# Substitutions in a minibinder against flagellar protein FlbD

Target sequence, FlbD: MILLTKRNHEKFLVNHLQIEHIECIPESKITMMNHDYYLVRESVEEIIDKIAVYNAKVQDIHREISVTDKR

Starting sequence of the 93-residue minibinder: SREEREEEALAELAVLVDVMVLLGRYNSPMLRRRFRRIFRSAPPSAQRAALDALHEVMRENGLEPEPPGDDLLAQMEAEMEQLAAHLARRAAQ

Predicted starting complex, target first:
């Protein structure tokens, strides 16, 4: 999940793994696989960057688990 | 700033929920301890937003969450465990 901003400036978490597509109209419109949508203040580039940062954090946590937990 | 701390807490909680629940790492003692520490120190608005996000993921997976209760940490932990167990059962089929 990544943190985005609604038009009313409310912060919320979206399950980006369930995003079907993103449109620029001219604001970003995120359409979910269940056909729900969100209008967000972040640009498409900002959304992609947040996903990249999320993926890096997940990789770091997997490395931490390998070091600290005996699995 | 207060807003920046809230956003940082939410971003960290979101990653932990996903790793613990969606990626099947709920049994990690390190992740469970880290989650509790961050959640307890988060502002009430961030705690509620994390619960709301978990509830949306539960609905996406066919589970109906309970309304927000008095102990948001206990509710988060119970519902993350429920969702993780549900996903593990689906993966085994």

The site on FlbD combined an N-terminal region (M1 and strand residues L3, K11, L13 and N15) with a helical surface (Y54, K57, V58, I61, E64 and I65). Binder helix 1 spanned both, helix 2 met the helical surface, and helix 3 faced the N-terminal region. Nothing was measured experimentally: all structures and effects on binding were computational predictions. Each design was built from, and compared with, the incumbent, the best design up to that point.

## Design 1: N27I and L31Y

Binder loop residue N27 had no persistent target contact, while L31 in helix 2 lay against target I61 and I65. In the presence of N27I and L31Y, predicted binding was greatly diminished. No reliable binding geometry emerged. Tyrosine may have been too bulky for the leucine's site, but neither substitution was tested alone.

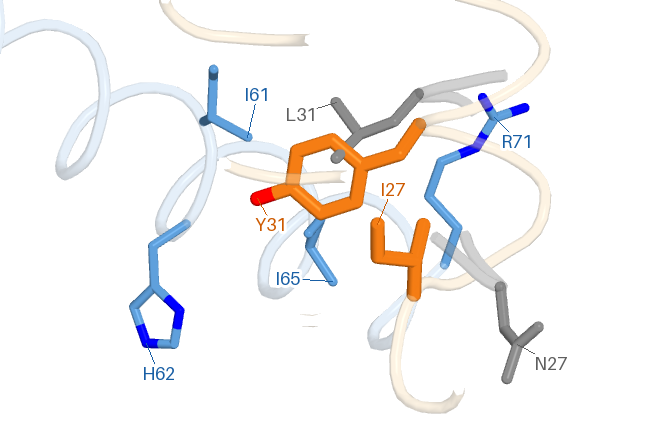
Binder L31Y and N27I, with old side chains in gray, new ones in orange, and target I61, H62, I65 and R71 in blue. These views use one predicted model apiece and draw its polar contacts as dashes; the discussion ignores those that don't recur across predictions.

## Design 2: V19I and R34M

Binder V19 in helix 1 touched target V58 and I61, and R34 in helix 2 formed a salt bridge with target E64. The complex bearing V19I and R34M was predicted to be looser than the incumbent's. Isoleucine kept the valine's partners, but methionine made no lasting contact. Binder L31 also lost target I61, and binder E60 lost its hydrogen bond to target N15. The missing salt bridge was a plausible cause, although added bulk at position 19 could have contributed.

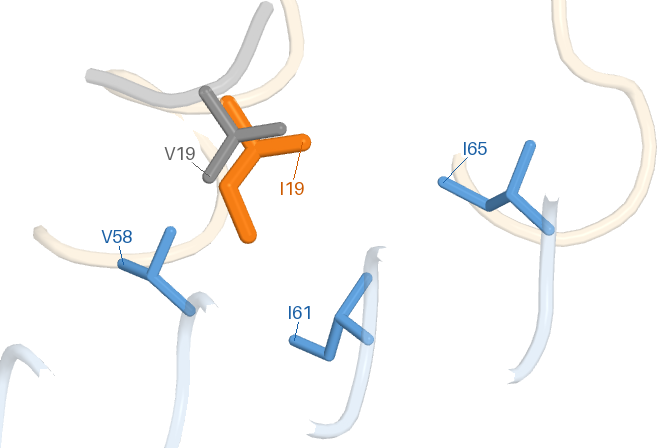
Binder V19I with target V58, I61 and I65.

## Design 3: E60N

Binder E60 in helix 3 hydrogen-bonded to target N15. E60N was predicted to render the binder neither more nor less potent at binding FlbD, and was not retained. The shorter asparagine did not hold on to the target, suggesting that the original bond contributed little.

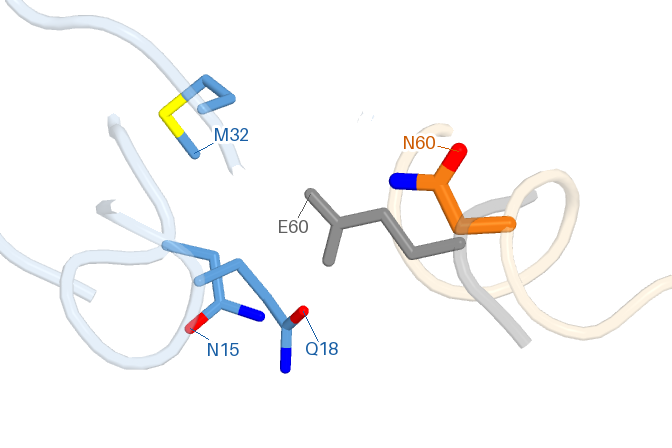
Binder E60N with target N15, Q18 and M32.

## Design 4: D18Y

Binder D18 in helix 1 nestled against target M1 and Y54, hydrogen-bonding to the M1 backbone and to Y54. The binder was changed by D18Y, and what followed was a large impairment of predicted binding. The binder could not be placed with confidence. A large, neutral ring probably could not replace a compact carboxylate here.

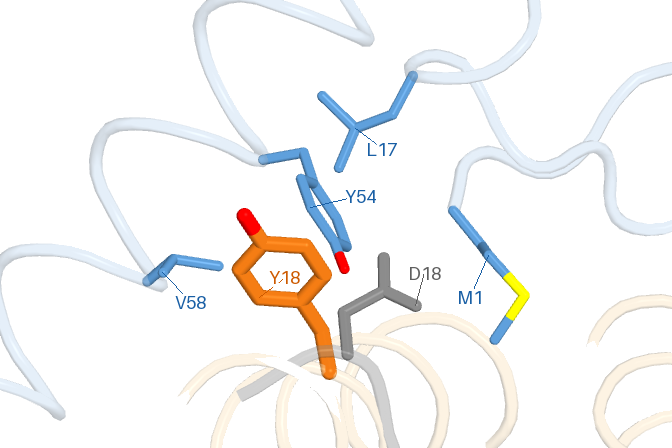
Binder D18Y with target M1, L17, Y54 and V58.

## Design 5: V57L

Binder V57 in helix 3 only grazed target M1 and N15. With V57L present, modelled binding appeared enhanced, and this design became the incumbent. Leucine settled against target N15. Its longer reach probably closed a gap, and its greater preference for helices may also have helped.

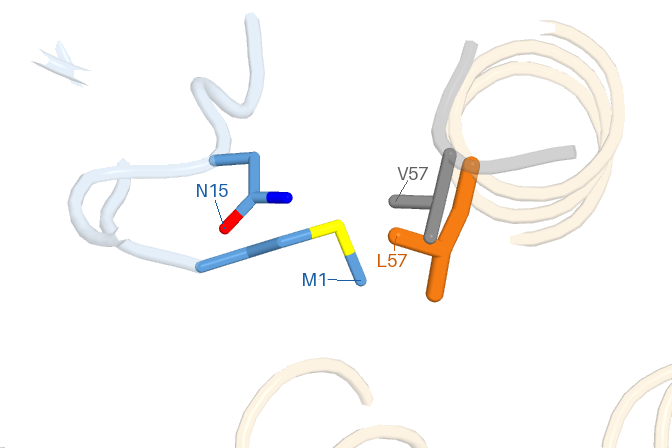
Binder V57L with target M1 and N15.

## Design 6: D18Y and R25I

Binder D18 bonded to target M1 and Y54, while loop residue R25 rested on target I65. The complex bearing D18Y and R25I was expected to be far looser than the incumbent's. No dependable arrangement of the chains was found. D18Y had behaved this way alone, so the effect of R25I could not be judged.

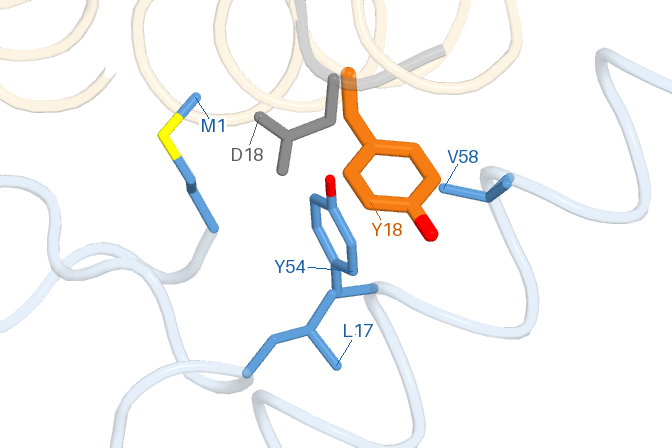
Binder D18Y, from the design also carrying R25I, with target M1, L17, Y54 and V58.

## Design 7: D18Y

D18Y was next applied alone to the V57L incumbent, replacing the aspartate that linked target M1 and Y54. It rendered the binder much less potent in predicted binding. Here a structure could be interpreted: tyrosine lay against target L17, Y54 and V58, without the aspartate's hydrogen bonds. Binder V15 gained target V58 and I61, while binder E12 lost a salt bridge to target K57. The added nonpolar contact apparently did not repay the polar losses.

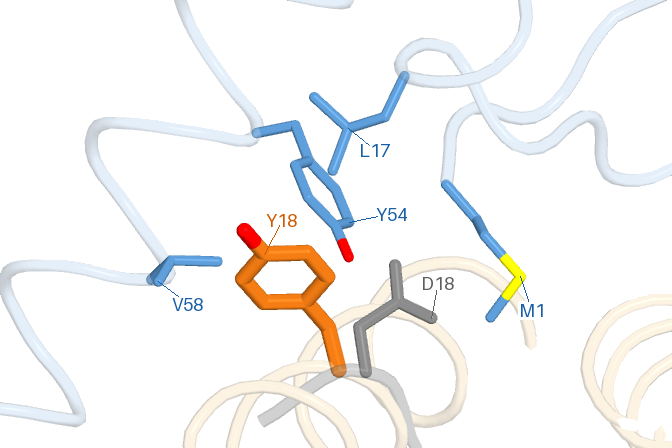
Binder D18Y with target M1, L17, Y54 and V58.

## Design 8: E8W and V15D

In helix 1, binder E8 formed a salt bridge with target K57, and binder V15 touched target Y54 and K57. The binder was changed by E8W and V15D, and a severe impairment of computed binding followed. The complex had no trustworthy geometry. Burying a charge in place of valine and removing the salt bridge were both possible causes.

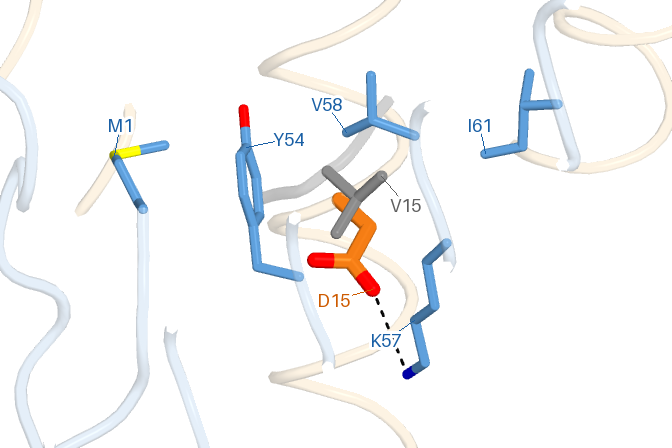
Binder V15D with target M1, Y54, K57, V58 and I61.

## Design 9: V19A

Binder V19 sat against target V58 and I61. In the presence of V19A, predicted binding appeared unaffected, and the incumbent was kept. Alanine still reached target I61, and binder L23 moved into contact with target V58. That compensation may explain why the smaller side chain was tolerated.

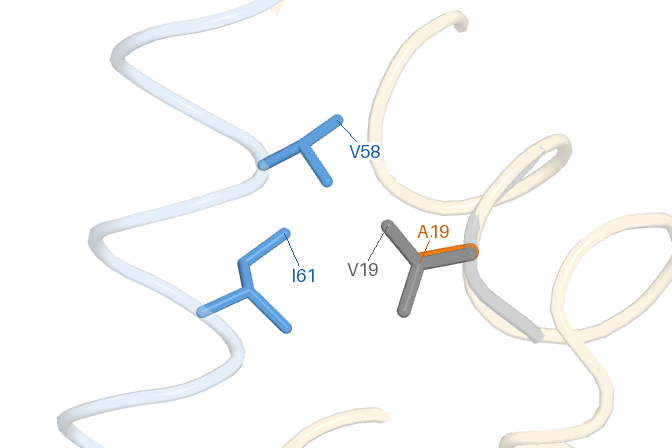
Binder V19A with target V58 and I61.

## Design 10: E3Q

Binder E3, early in helix 1, made marginal contact with target K11. The complex bearing E3Q was predicted to be about as tight as the incumbent's, and the substitution was set aside. Glutamine remained equally peripheral, so the charge here probably mattered little.

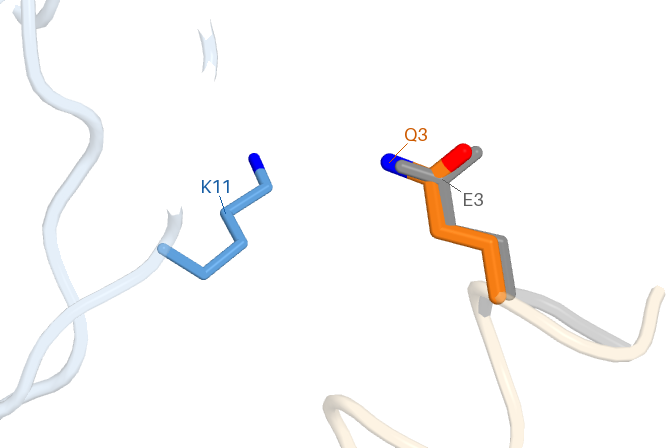
Binder E3Q with target K11.

## Design 11: D18E

Binder D18 both touched and hydrogen-bonded to target M1 and Y54. D18E, which adds one methylene, was predicted to render the binder far less potent at binding FlbD. Glutamate preserved the hydrogen bonds but lost the packing against target M1. Elsewhere, hydrogen bonds appeared from the binder A14 backbone to target Y54 and from binder R25 to target H62, while binder E12 lost its salt bridge to target K57 and binder L31 left target I61. The extra length may have shifted the binder unfavorably, although these mixed changes did not explain the size of the loss.

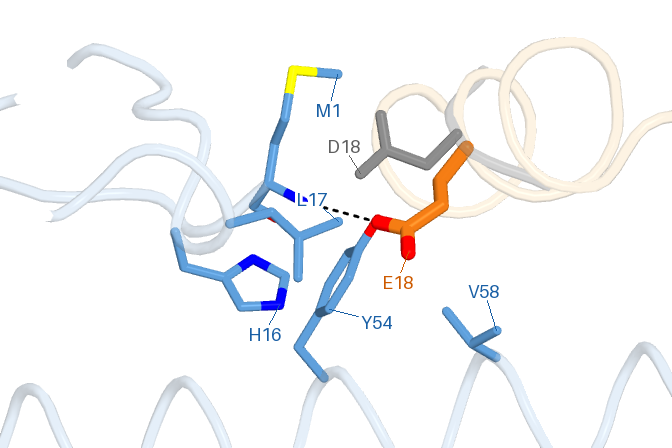
Binder D18E with target M1, H16, L17, Y54 and V58.

## Design 12: E8Q and V19F

Binder E8 paired with target K57, and binder V19 contacted target V58 and I61. The binder was changed by E8Q and V19F, and the predicted result was impaired binding. Glutamine had no stable partner. Phenylalanine spread across target V58, I61, H62 and I65, while binder R25 lost I65. Crowding by the ring or loss of the charge pair could have been responsible.

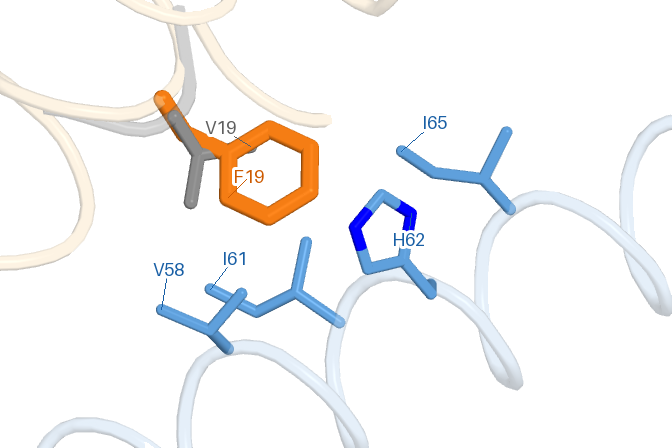
Binder V19F with target V58, I61, H62 and I65.

## Design 13: A49I

Binder A49 in helix 3 made no sustained contact with FlbD. With A49I present, predicted binding was greatly enhanced, and the substitution joined V57L in the incumbent. Isoleucine reached target strand residues K11 and L13. Binder L10 gave up target L13, and binder E12 gained packing against target K57. The larger hydrophobic side chain probably filled vacant space over the target leucine and the aliphatic stem of K11.

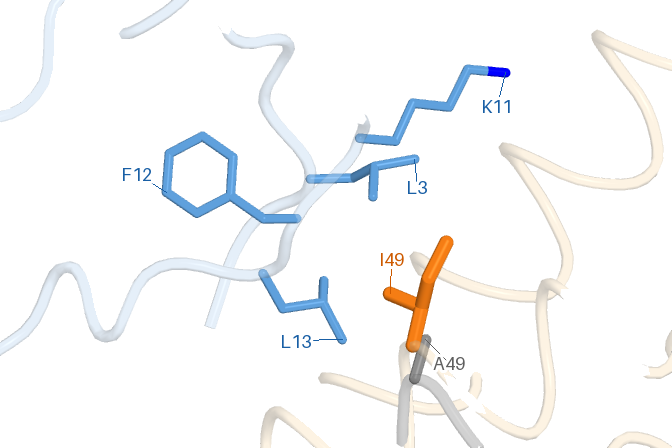
Binder A49I with target L3, K11, F12 and L13.

## Design 14: A53M

Binder A53, one turn further along helix 3, already touched target M1 and L13. The complex bearing A53M was computed to be much looser than the incumbent's. Methionine kept those partners, but binder V17 and D18 lost their packing against target M1, and binder L57 lost target N15. The long side chain probably wedged apart surfaces that were already close.

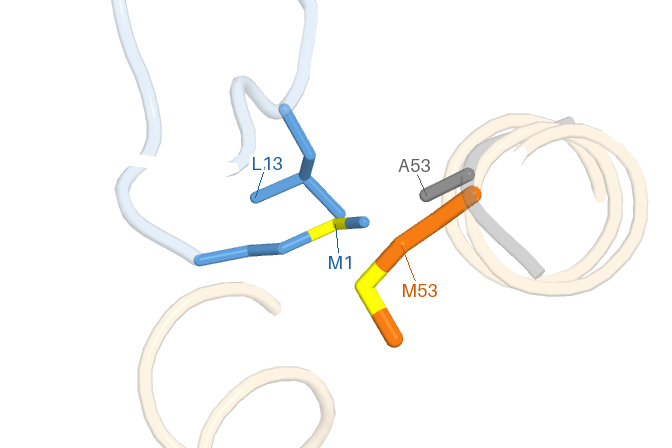
Binder A53M with target M1 and L13.

## Design 15: Q75V

Binder Q75 in helix 4 had no regular target partner. Q75V left the binder's predicted potency essentially unchanged and was not carried forward. Valine likewise stayed off the interface, which probably explained the result. A new contact between binder I49 and target F12 brought no evident benefit.

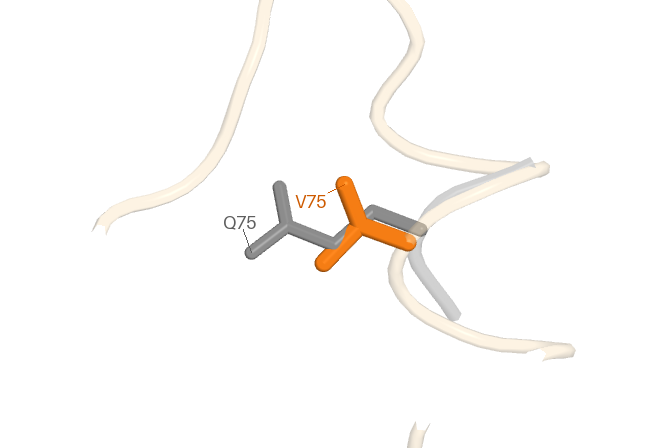
Binder Q75V, with no target residue near enough to be shown.

## Design 16: L23R

Binder loop residue L23 brushed target V58 and H62. The binder was changed by L23R, and a large impairment of modelled binding followed. Arginine pressed against target V58. Despite some added packing elsewhere, binder D18 lost its hydrogen bond to the target M1 backbone, and binder E12 disengaged from target K57. Accommodating a long, charged side chain beside a nonpolar surface may have disturbed helix 1.

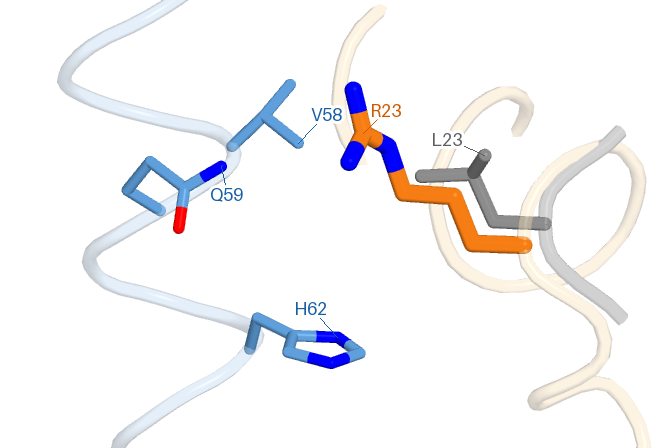
Binder L23R with target V58, Q59 and H62.

## Design 17: A53G and E56T

In helix 3, binder A53 contacted target M1 and L13, whereas binder E56 had no consistent contact. In the presence of A53G and E56T, predicted binding appeared enhanced, and both entered the incumbent. Glycine only skimmed target M1 and L13, threonine remained unengaged, and binder I49 gained target F12. Removing the methyl group may have let the helix settle better, consistent with A53M, but neither substitution could be credited alone.

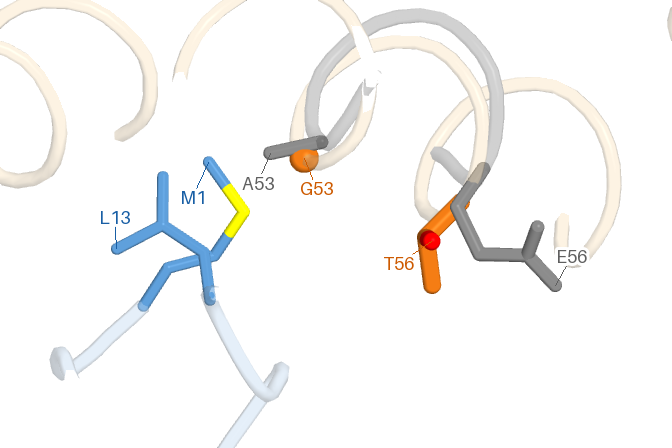
Binder A53G and E56T with target M1 and L13.

## Design 18: D18A

Binder D18 still hydrogen-bonded to the target M1 backbone and Y54. The complex bearing D18A was predicted to be looser than the incumbent's. Alanine kept only nonpolar contact with target Y54. Binder E12, A14 and V17 lost interactions with target K57, L13 and M1, respectively, while binder L23 and R25 reached target H62 and binder E60 reached target Q18. The missing hydrogen bonds probably accounted for the loss, with alanine's small size perhaps avoiding the strain of longer replacements.

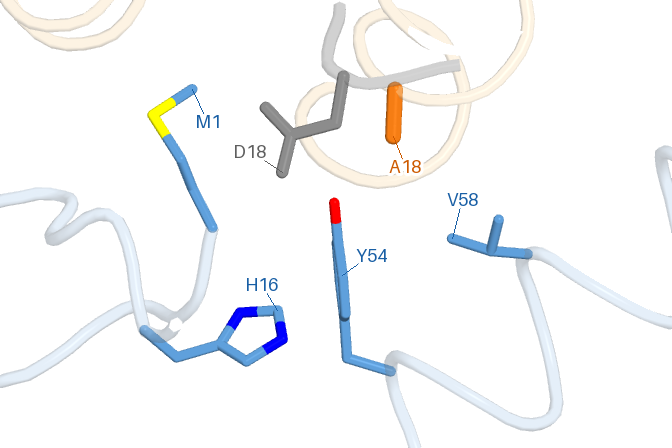
Binder D18A with target M1, H16, Y54 and V58.

## Design 19: D18N

D18N replaced the binder carboxylate that engaged target M1 and Y54 with a neutral amide of similar size. It rendered the binder far less potent in computed binding. Asparagine kept the hydrogen bond and packing with target Y54 but lost M1. The charge may have been needed near the target's amino terminus, and a poorly matched amide could have cost more than alanine's lack of a polar group.

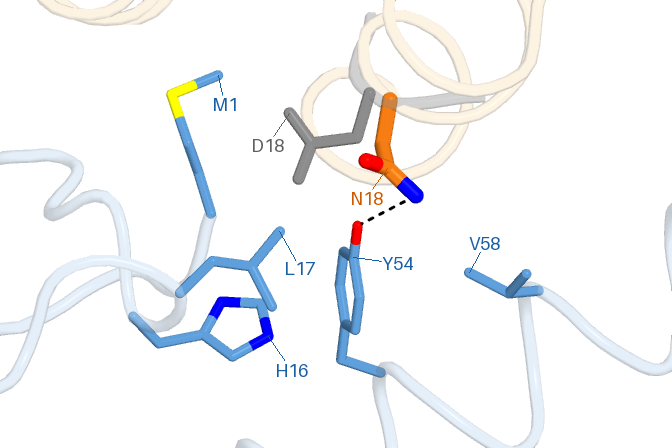
Binder D18N with target M1, H16, L17, Y54 and V58.

## The design carrying A49I, A53G, E56T and V57L

Design 17 was the best overall. It was predicted to bind far better than the starting design, and its interface was modelled with confidence.

Final sequence: SREEREEEALAELAVLVDVMVLLGRYNSPMLRRRFRRIFRSAPPSAQRIALDGLHTLMRENGLEPEPPGDDLLAQMEAEMEQLAAHLARRAAQ

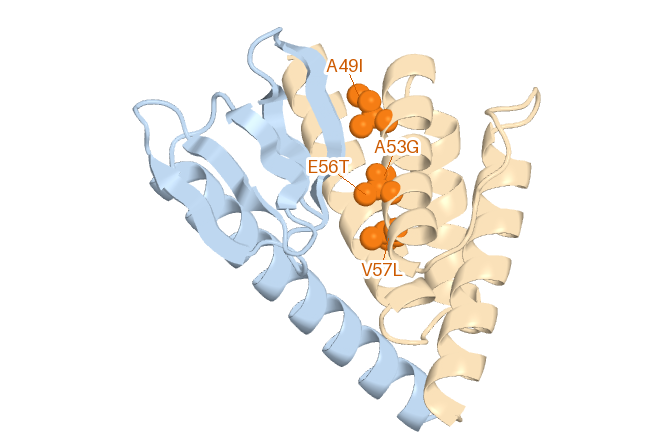
The whole final complex, with FlbD in pale blue, the binder in pale orange, and side chains differing from the start as orange spheres.

## What FlbD wants from a binder

The predictions favored aspartate at binder position 18, hydrogen-bonded to the target M1 backbone and Y54. Both length and charge appeared to matter, since glutamate, asparagine, tyrosine and, less severely, alanine all fell short. Around it, nonpolar binder residues A14, V15, V17, V19 and L31 covered target M1 and the helical surface, with position 19 also accepting alanine. Salt bridges from binder E7, E12 and R34 to target K11, K57 and E64 flanked this core, although none was tested in isolation.

On helix 3, the predictions favored side chains sized to the available space: isoleucine at 49 over the target strand, leucine at 57 beside target M1 and N15, and a small residue at 53, where glycine was tried only alongside E56T. Positions 3, 60 and 75 were indifferent to the substitutions examined. The predictions argued against bulk at 53, arginine at 23 and replacement of D18. Aspartate at 15, larger residues at 19 or 31, and removal of the charge at 8 or 34 also warranted caution, though that evidence came only from paired substitutions.